Scientist: The target is a KH domain-containing protein from Bacteria candidate phyla.

Its sequence is: MKIPEIKDIAVEFINSLHIKFSSLIVEKKDERIWINIIPQNDIPKLIGYRGQNINAMQTILTLILLNKGISKEEFIVFDIDGYKKQNEDKIIKIIQQKIKNIEKYKESQVMPFLGPQERRMVHLYIHLHYQNYVSESFTDERDRTKRILKISKK

The starting minibinder is: GLAKKLKELIELLRKALETGDKKDFKEFQKAYNEFEKDLIKLVKDDDDDDDDDDDDDEDDDDDEDNFEILGKLKDKLDDKIDKFIELLADLQQ

Here is the predicted structure of the unmutated complex.
């Protein structure tokens, strides 16, 4: 599926929600497809408490795209006004600190708790930008509802 | 099916965005959480089993990425391709 097709589907989805927007941009960056909307108003309501609305919109849009033939291997990011980009920038700063600590202490490092999408982003980011390191997720033995992400030097 | 629930979710979210009422957002969130649990059950039913380790109980999976859920569905549905096609067809309605 091509970028213009993804954009047409995303526009139809956003219009079906009666959301007015000044910009909707679809681009592929760092092996992810970003669907980025800048709404005219109501941004906090669109994001929702702890991002629950933006995350629900991403799930619904992703299912629509899958139903129309996008590959399941595409990593879709739906963002509103940079909300997810800002969260990812914070996580990237933590990754940089963990890499520095691996070199200083010669020990593997553990990320703070991350949700599944954030862990997938970290795995991709390490693969693309820290090729001498590896990241692995494990189920936490103390709380099997949680997964631990560990970064190690190859 | 799932397509009917997806259409209902879109309508509930649209209503909540139009009214701005916290009650309408809570109604949307309840329906979304039930939909997400139903989707996770499809993944669990398609596991080969085993039990798993069982962390699959319904309370834990609220944070799971939609790509992980759908990837699990595809990887586990080699023997149940008709059910996967049926899920996609339900999403079209």
């Amino acid at each position: 599926m091509k970028i213009p097709e993804i954009k047409d589907i995303a526009v139809e989805f956003i219009n079906s929600l009666h959301i007015k927007f000044s910009s909707l941009i679809v681009e592929k960056k760092d092996e992810r497809i970003w669907i980025n909307i800048i709404p005219q108003n109501d941004i906090p309501k669109l994001i929702g408490y702890r991002g629950q609305n933006i995350n629900a919109m991403q799930t619904i849009l992703t299912l629509i795209l899958l139903n129309k033939g996008i590959s399941k291997e595409e990593f879709i990011v739906f963002d509103i006004d940079g909300y997810k980009k800002q969260n990812e920038d914070k996580i990237i700063k933590i990754i940089q600190q963990k890499i520095k600590n691996i070199e200083k202490y010669k020990e593997s490092q553990v990320m703070p708790f991350l949700g599944p999408q954030e862990r997938r982003m970290v795995h991709l980011y390490i693969h693309l930008h820290y090729q001498n390191y590896v990241s692995e997720s494990f189920t936490d033995e103390r709380d099997r509802t949680k997964r631990i992400l560990k970064i190690s030097k190859k | 099916g799932l397509a009917k629930k997806l259409k209902e979710l879109i309508e509930l979210l649209r209503k909540a965005l139009e009214t701005g009422d916290k009650k309408d957002f809570k109604e949307f969130q309840k329906a979304y959480n039930e939909f997400e649990k139903d989707l996770i059950k499809l993944v669990k039913d398609d596991d080969d089993d085993d039990d798993d380790d069982d962390d699959d109980d319904e309370d834990d999976d609220d944070d799971e990425d939609n790509f992980e859920i759908l990837g699990k569905l595809k990887d586990k549905l080699d023997d149940k391709i008709d059910k996967f096609i049926e899920l996609l067809a339900d999403l079209q309605q």

Colleague: Every structure and binding outcome here is computed, and none is measured.

Scientist: The first trial pairs L17→E with Y32→L. Binder L17, in helix 1, rests against target I19 and L46, while Y32, in helix 2, lies on target A56 and T59 and hydrogen-bonds to T59. Would these changes strengthen the predicted grip?

Colleague: No, they are predicted to weaken it greatly, so the starting design remains our reference, the best so far. The variant cannot be placed reliably on the target. Putting a charge against hydrophobic side chains is probably costly, as is losing a ring and its hydrogen bond, but the two effects can't be separated.

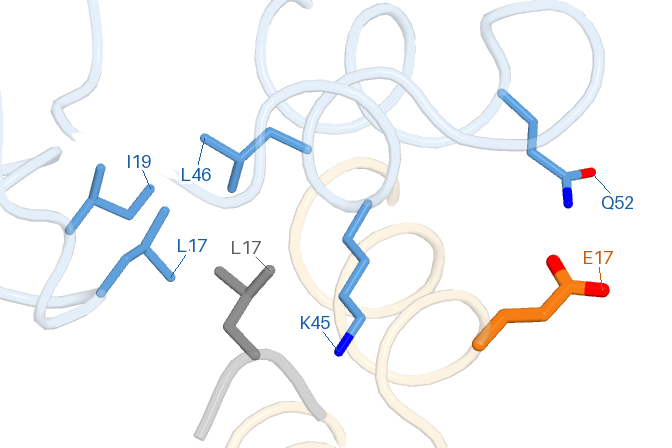
L17→E overlaid on the earlier pose near target I19, K45 and L46, with the old side chain gray, the new one orange and target residues blue. The close-ups each come from a single predicted structure, whose polar contacts are dashed; the discussion ignores those that don't recur across predictions.

Scientist: Binder L70, in helix 3, only grazes target L63. Would you expect L70→Q to loosen the hold?

Colleague: No, the predicted hold tightens, and this becomes the reference. The binder shifts, leaving Q70 in light contact with target Q52. A polar side chain may suit this loosely packed spot better than leucine, though so faint a contact hardly explains the gain.

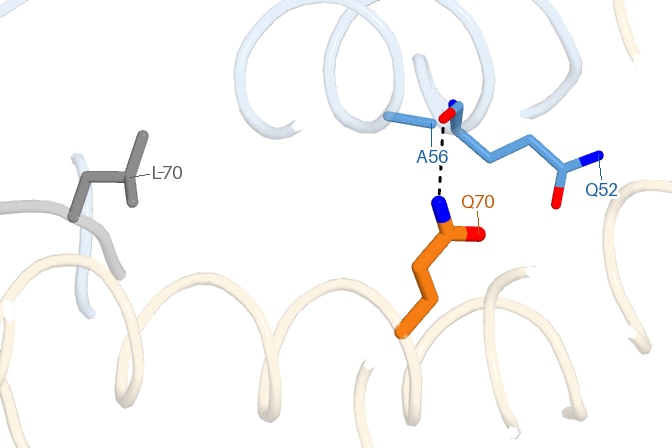
L70→Q near target Q52 and A56, with the old binder superimposed on the new pose.

Scientist: Binder D61, in the loop, has no lasting target contact, while Q92, in helix 3, leans on target N67 and hydrogen-bonds to it. Is predicted binding gained or reduced with D61→T and Q92→N?

Colleague: Neither; it's computed to be about the same, and the reference stays. The pose moves, T61 stays free of the target, and N92 still hydrogen-bonds to N67. The shorter amide seems able to do a similar job here.

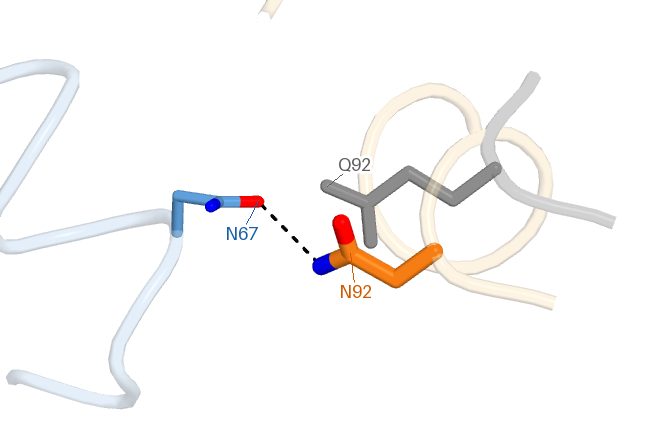
Q92→N beside target N67.

Scientist: Binder I85, in helix 3, sits against target L66 and K72. Does I85→Q make this a better binder in the predictions?

Colleague: No, it's much the same, and the change isn't kept. The binder adjusts its position, and Q85 finds no consistent partner. That suggests the isoleucine's contacts contribute little.

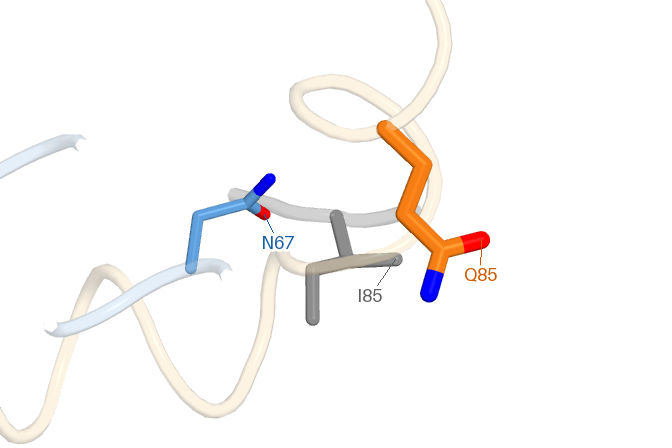
I85→Q near target N67, with the old binder superimposed on the new pose.

Scientist: In the reference, binder Y32 covers target A56, T59 and I60 and hydrogen-bonds to T59, and Q92 bonds to target N67. Is Y32→H with Q92→N likely to be harmful to binding?

Colleague: Yes, it's predicted to be harmful. In a shifted pose, H32 still meets A56 and T59 but loses I60 and the hydrogen bond, and N92 lets go of N67. Binder F84 picks up N67, while binder F67 leaves target Q52. Since Q92→N was tolerated earlier, I suspect the histidine, though this pair doesn't isolate it.

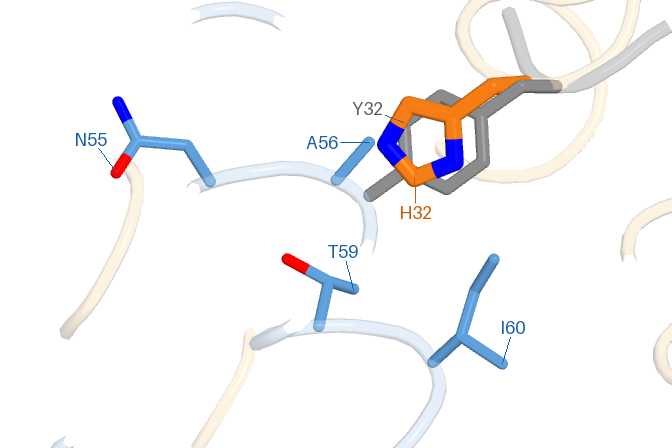
Y32→H with target N55, A56, T59 and I60.

Scientist: Back to binder I85, which lies on target L66 and K72. Does the I85→W variant enhance predicted binding?

Colleague: No, modelled binding is essentially unaltered, so the reference stands. The binder takes a different pose, with no stable contact for W85. With both a polar and a bulky replacement tolerated, this position probably carries little of the interface.

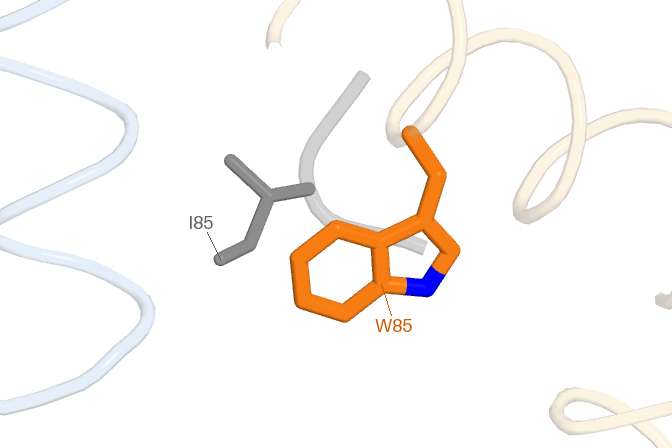
I85→W with the old binder superimposed on the new pose and no target residue near enough to draw.

Scientist: Binder F28, in helix 2, presses on target A56 and I60, and D82, in helix 3, has no regular partner. Would F28→Y with D82→E strengthen the modelled grip?

Colleague: No, the predicted grip weakens. The binder sits differently, Y28 keeps A56 but not I60, and E82 is also unengaged. The added hydroxyl may fit poorly against a nonpolar surface, although D82→E could share the blame.

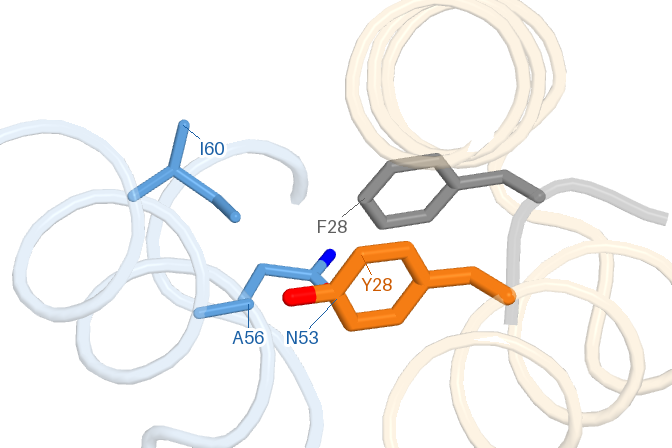
F28→Y with target N53, A56 and I60.

Scientist: Would you expect F28→L alone, taking that ring away from target A56 and I60, to loosen the hold?

Colleague: Yes, the computed hold loosens sharply. L28 makes no lasting contact, and the binder shifts. In helix 1, L13 gains target F13 and I60, I10 loses target S16, and binder L17 trades target I19 and K45 for N53. Leucine is hydrophobic too, so the ring's size and shape probably matter for seating both helices.

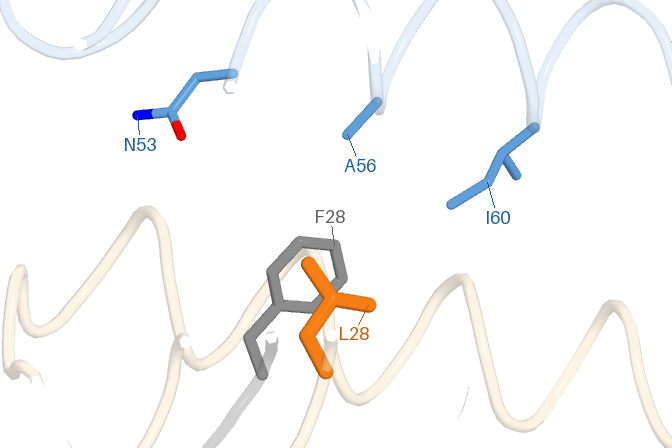
F28→L with target N53, A56 and I60.

Scientist: Now F28→L, at target A56 and I60, comes with I85→V, which trims the side chain lying on target L66 and K72. Is predicted binding gained or reduced?

Colleague: Reduced, and by a large predicted margin. L28 only brushes A56 and I60, and V85 only brushes L66. Helix 1 slips again: binder I10 swaps target S16 for I64, L13 gains target F13 and I60, and binder L17 loses target I19 and K45. F28→L alone behaves similarly, so it is probably the main cause.

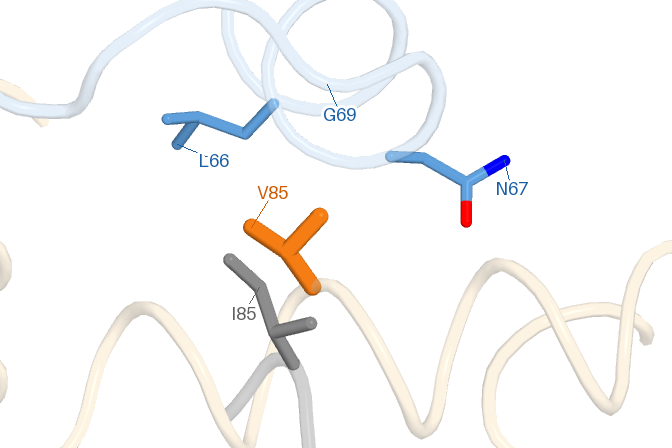
I85→V near target L66, N67 and G69, with the old binder superimposed on the new pose.

Scientist: Binder E68, in the loop, forms a salt bridge with target R50, and D78, in helix 3, just reaches target Q117. Do E68→W and D78→H make a better binder in the predictions?

Colleague: No, a worse one is predicted. Neither new residue holds a contact, and as the pose moves, binder F67 comes off target Q52. Losing the salt bridge is a plausible cause, but both changes remove a negative charge and neither is tested alone.

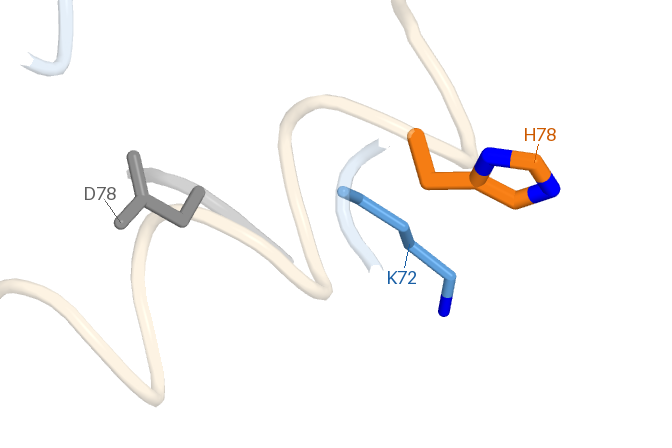
D78→H near target K72, with the old binder superimposed on the new pose.

Scientist: Binder Q70 lightly touches target Q52, and Q92 both rests on and hydrogen-bonds to target N67. Is reverting with Q70→L, together with Q92→T, likely to be harmful?

Colleague: Yes, it's predicted to be very harmful. L70 has no firm contact, and T92 touches N67 without the hydrogen bond. The pose shifts, parting binder I10 from target S16 and binder F67 from target Q52. This agrees with the earlier preference for glutamine at 70, though the threonine may add to the loss.

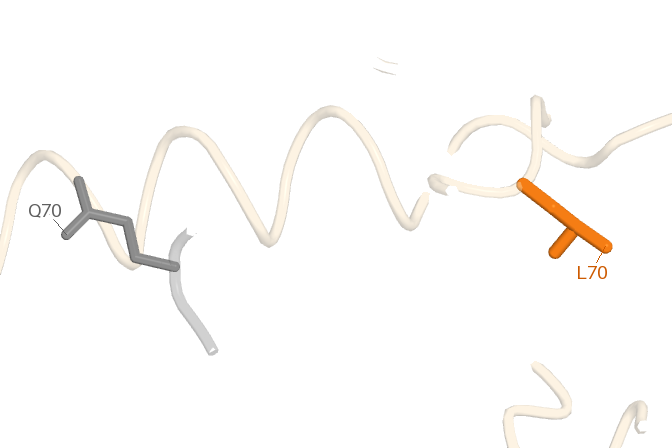
Q70→L with the old binder superimposed on the new pose and no target residue within drawing range.

Scientist: Binder R14, in helix 1, lies along target L17 and H18. Does the R14→N variant enhance computed binding?

Colleague: No, it greatly reduces predicted binding. N14 keeps target L17 but loses H18. As the binder shifts, its I10 leaves target S16, and its L17 loses both packing and a backbone hydrogen bond with target K45. New contacts don't compensate: binder D63 forms a salt bridge with target R119, and binder F67 and K74 meet target R120 and L66. Arginine's long side chain probably provides a reach that asparagine lacks.

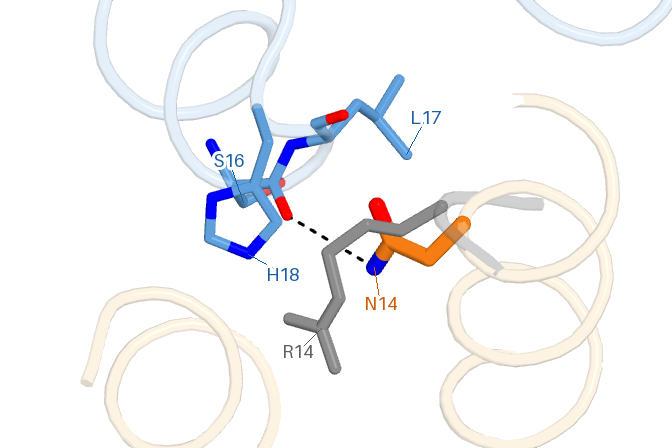
R14→N with target S16, L17 and H18.

Scientist: Binder E36, in helix 2, skims target T59, and L77, in helix 3, has no persistent target contact. Would E36→L with L77→G strengthen the modelled grip?

Colleague: Yes, predicted binding strengthens, and both changes join Q70 in the new reference. L36 still only skims T59, G77 stays unengaged, and a shift in pose takes binder F67 off target Q52. These contacts don't explain the gain, and neither change can be credited separately.

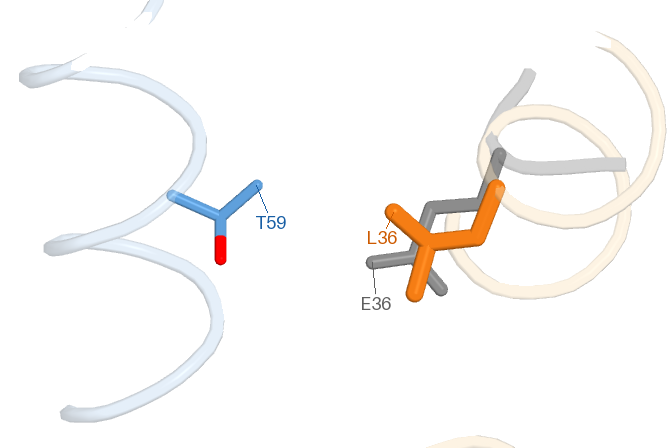
E36→L beside target T59.

Scientist: That leaves binder F67, in the loop, without a regular partner. Would you expect F67→Q to loosen the hold?

Colleague: No, the predicted hold is about unchanged, and the reference keeps F67. The pose shifts, and Q67 makes glancing contact with target Y49 and Q52. An aromatic ring seems unnecessary at this point in the loop.

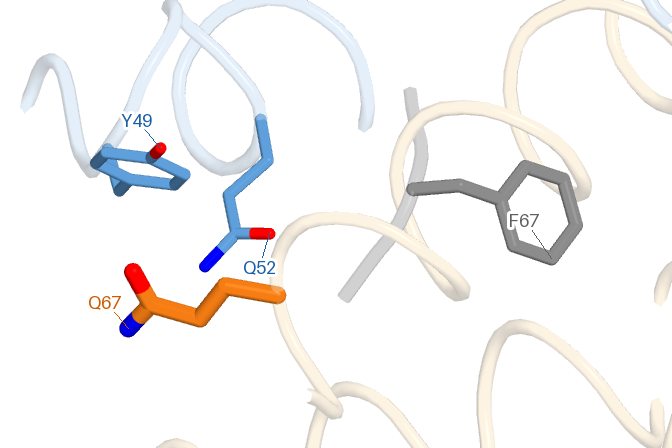
F67→Q near target Y49 and Q52, with the old binder superimposed on the new pose.

Scientist: Binder Y32 now rests on target A56 and T59, still hydrogen-bonded to T59. Is predicted binding gained or reduced with Y32→H by itself?

Colleague: Reduced, according to the prediction. H32 keeps both packing partners in a shifted pose, but the hydrogen bond is gone. This time the change is isolated, and the likely reason is that the shorter histidine cannot put a polar group where tyrosine puts its hydroxyl.

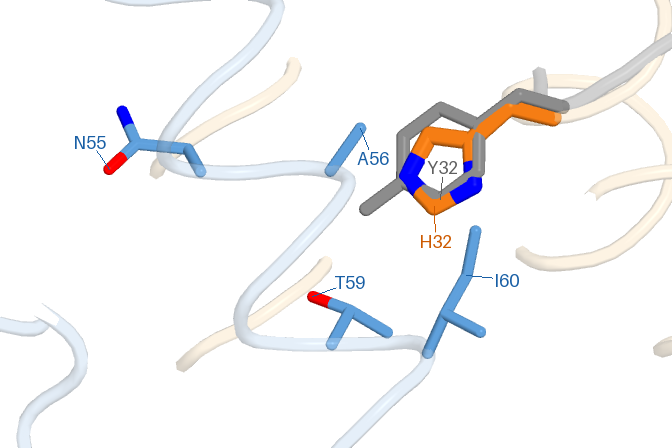
Y32→H among target N55, A56, T59 and I60.

Scientist: Binder E58 and D61 are in the acidic loop, and neither engages the target consistently. Do E58→Q and D61→E make a better binder in the predictions?

Colleague: No, it's computed to be hardly different, so neither is kept. The pose moves, but Q58 and E61 remain without stable partners, which probably explains why the changes matter so little.

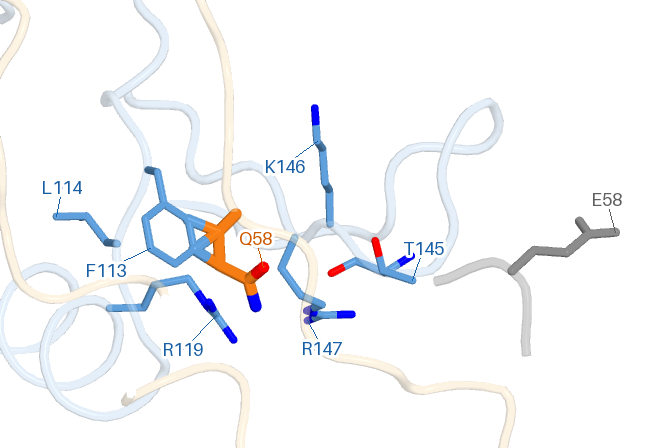
E58→Q near target F113, L114, R119 and R147, with the old binder superimposed on the new pose.

Scientist: Binder L17 nestles against target I19, K45 and L46, with a backbone hydrogen bond to K45, and F28 covers target A56 and I60. Is L17→A with F28→T likely to be harmful?

Colleague: Yes, the predicted harm is severe, and no reliable pose emerges. Both changes strip hydrophobic bulk from the interface, probably leaving too little to seat helices 1 and 2. Their separate shares are unknown.

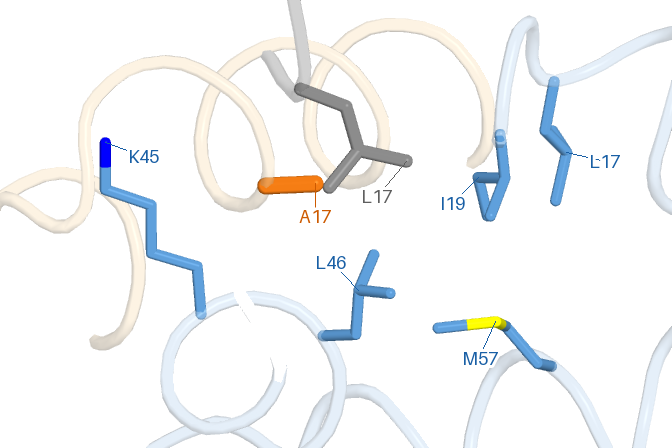
Binder L17→A with target L17, I19, K45, L46 and M57.

Scientist: Which design comes out best overall?

Colleague: The one carrying E36→L, L70→Q and L77→G. It is predicted to bind far better than the start, with a confidently modelled interface.

Its sequence is: GLAKKLKELIELLRKALETGDKKDFKEFQKAYNEFLKDLIKLVKDDDDDDDDDDDDDEDDDDDEDNFEIQGKLKDKGDDKIDKFIELLADLQQ

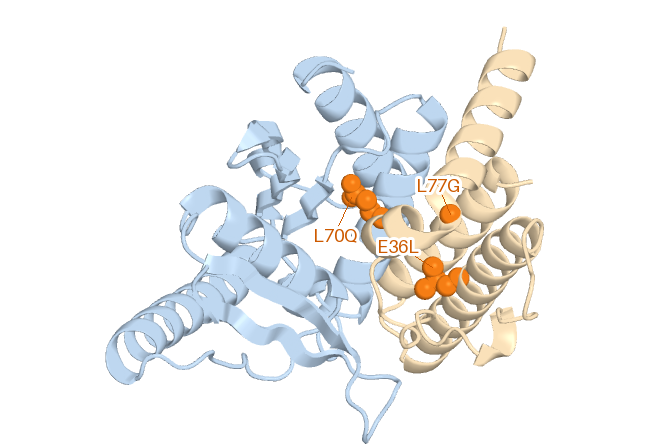
The final complex, with the target pale blue, the binder pale orange and the side chains that differ from the start as orange spheres.

Scientist: So what does this target want from a binder?

Colleague: The predictions favor a hydrophobic face on helices 1 and 2, edged with polar contacts. Binder L6, I10 and L13 cover a patch including target F13, L17, M57 and I60, while F35 and L39 lie on target L63. Binder E18 and Q29 hydrogen-bond to target H18 and N53, respectively. None of those positions is varied, so their importance is inferred from the structure.

The firmest preferences come from single changes: phenylalanine at 28 against target A56 and I60, tyrosine at 32 bonding to target T59, and the long arginine at 14 along target L17 and H18. Leucine at binder position 17, against target I19, K45 and L46, also looks important, though it is only changed in pairs. The predictions argue against shortening these side chains and, less certainly, against adding polarity at 17 or 28.

Around that core, they favor glutamine over leucine at 70, and L36 with G77 as a pair. They disfavor replacing the acidic E68 and D78 together with tryptophan and histidine. Positions 58, 61 and 67 tolerate what is tried, as 85 tolerates glutamine or tryptophan, but none of those changes brings a predicted gain.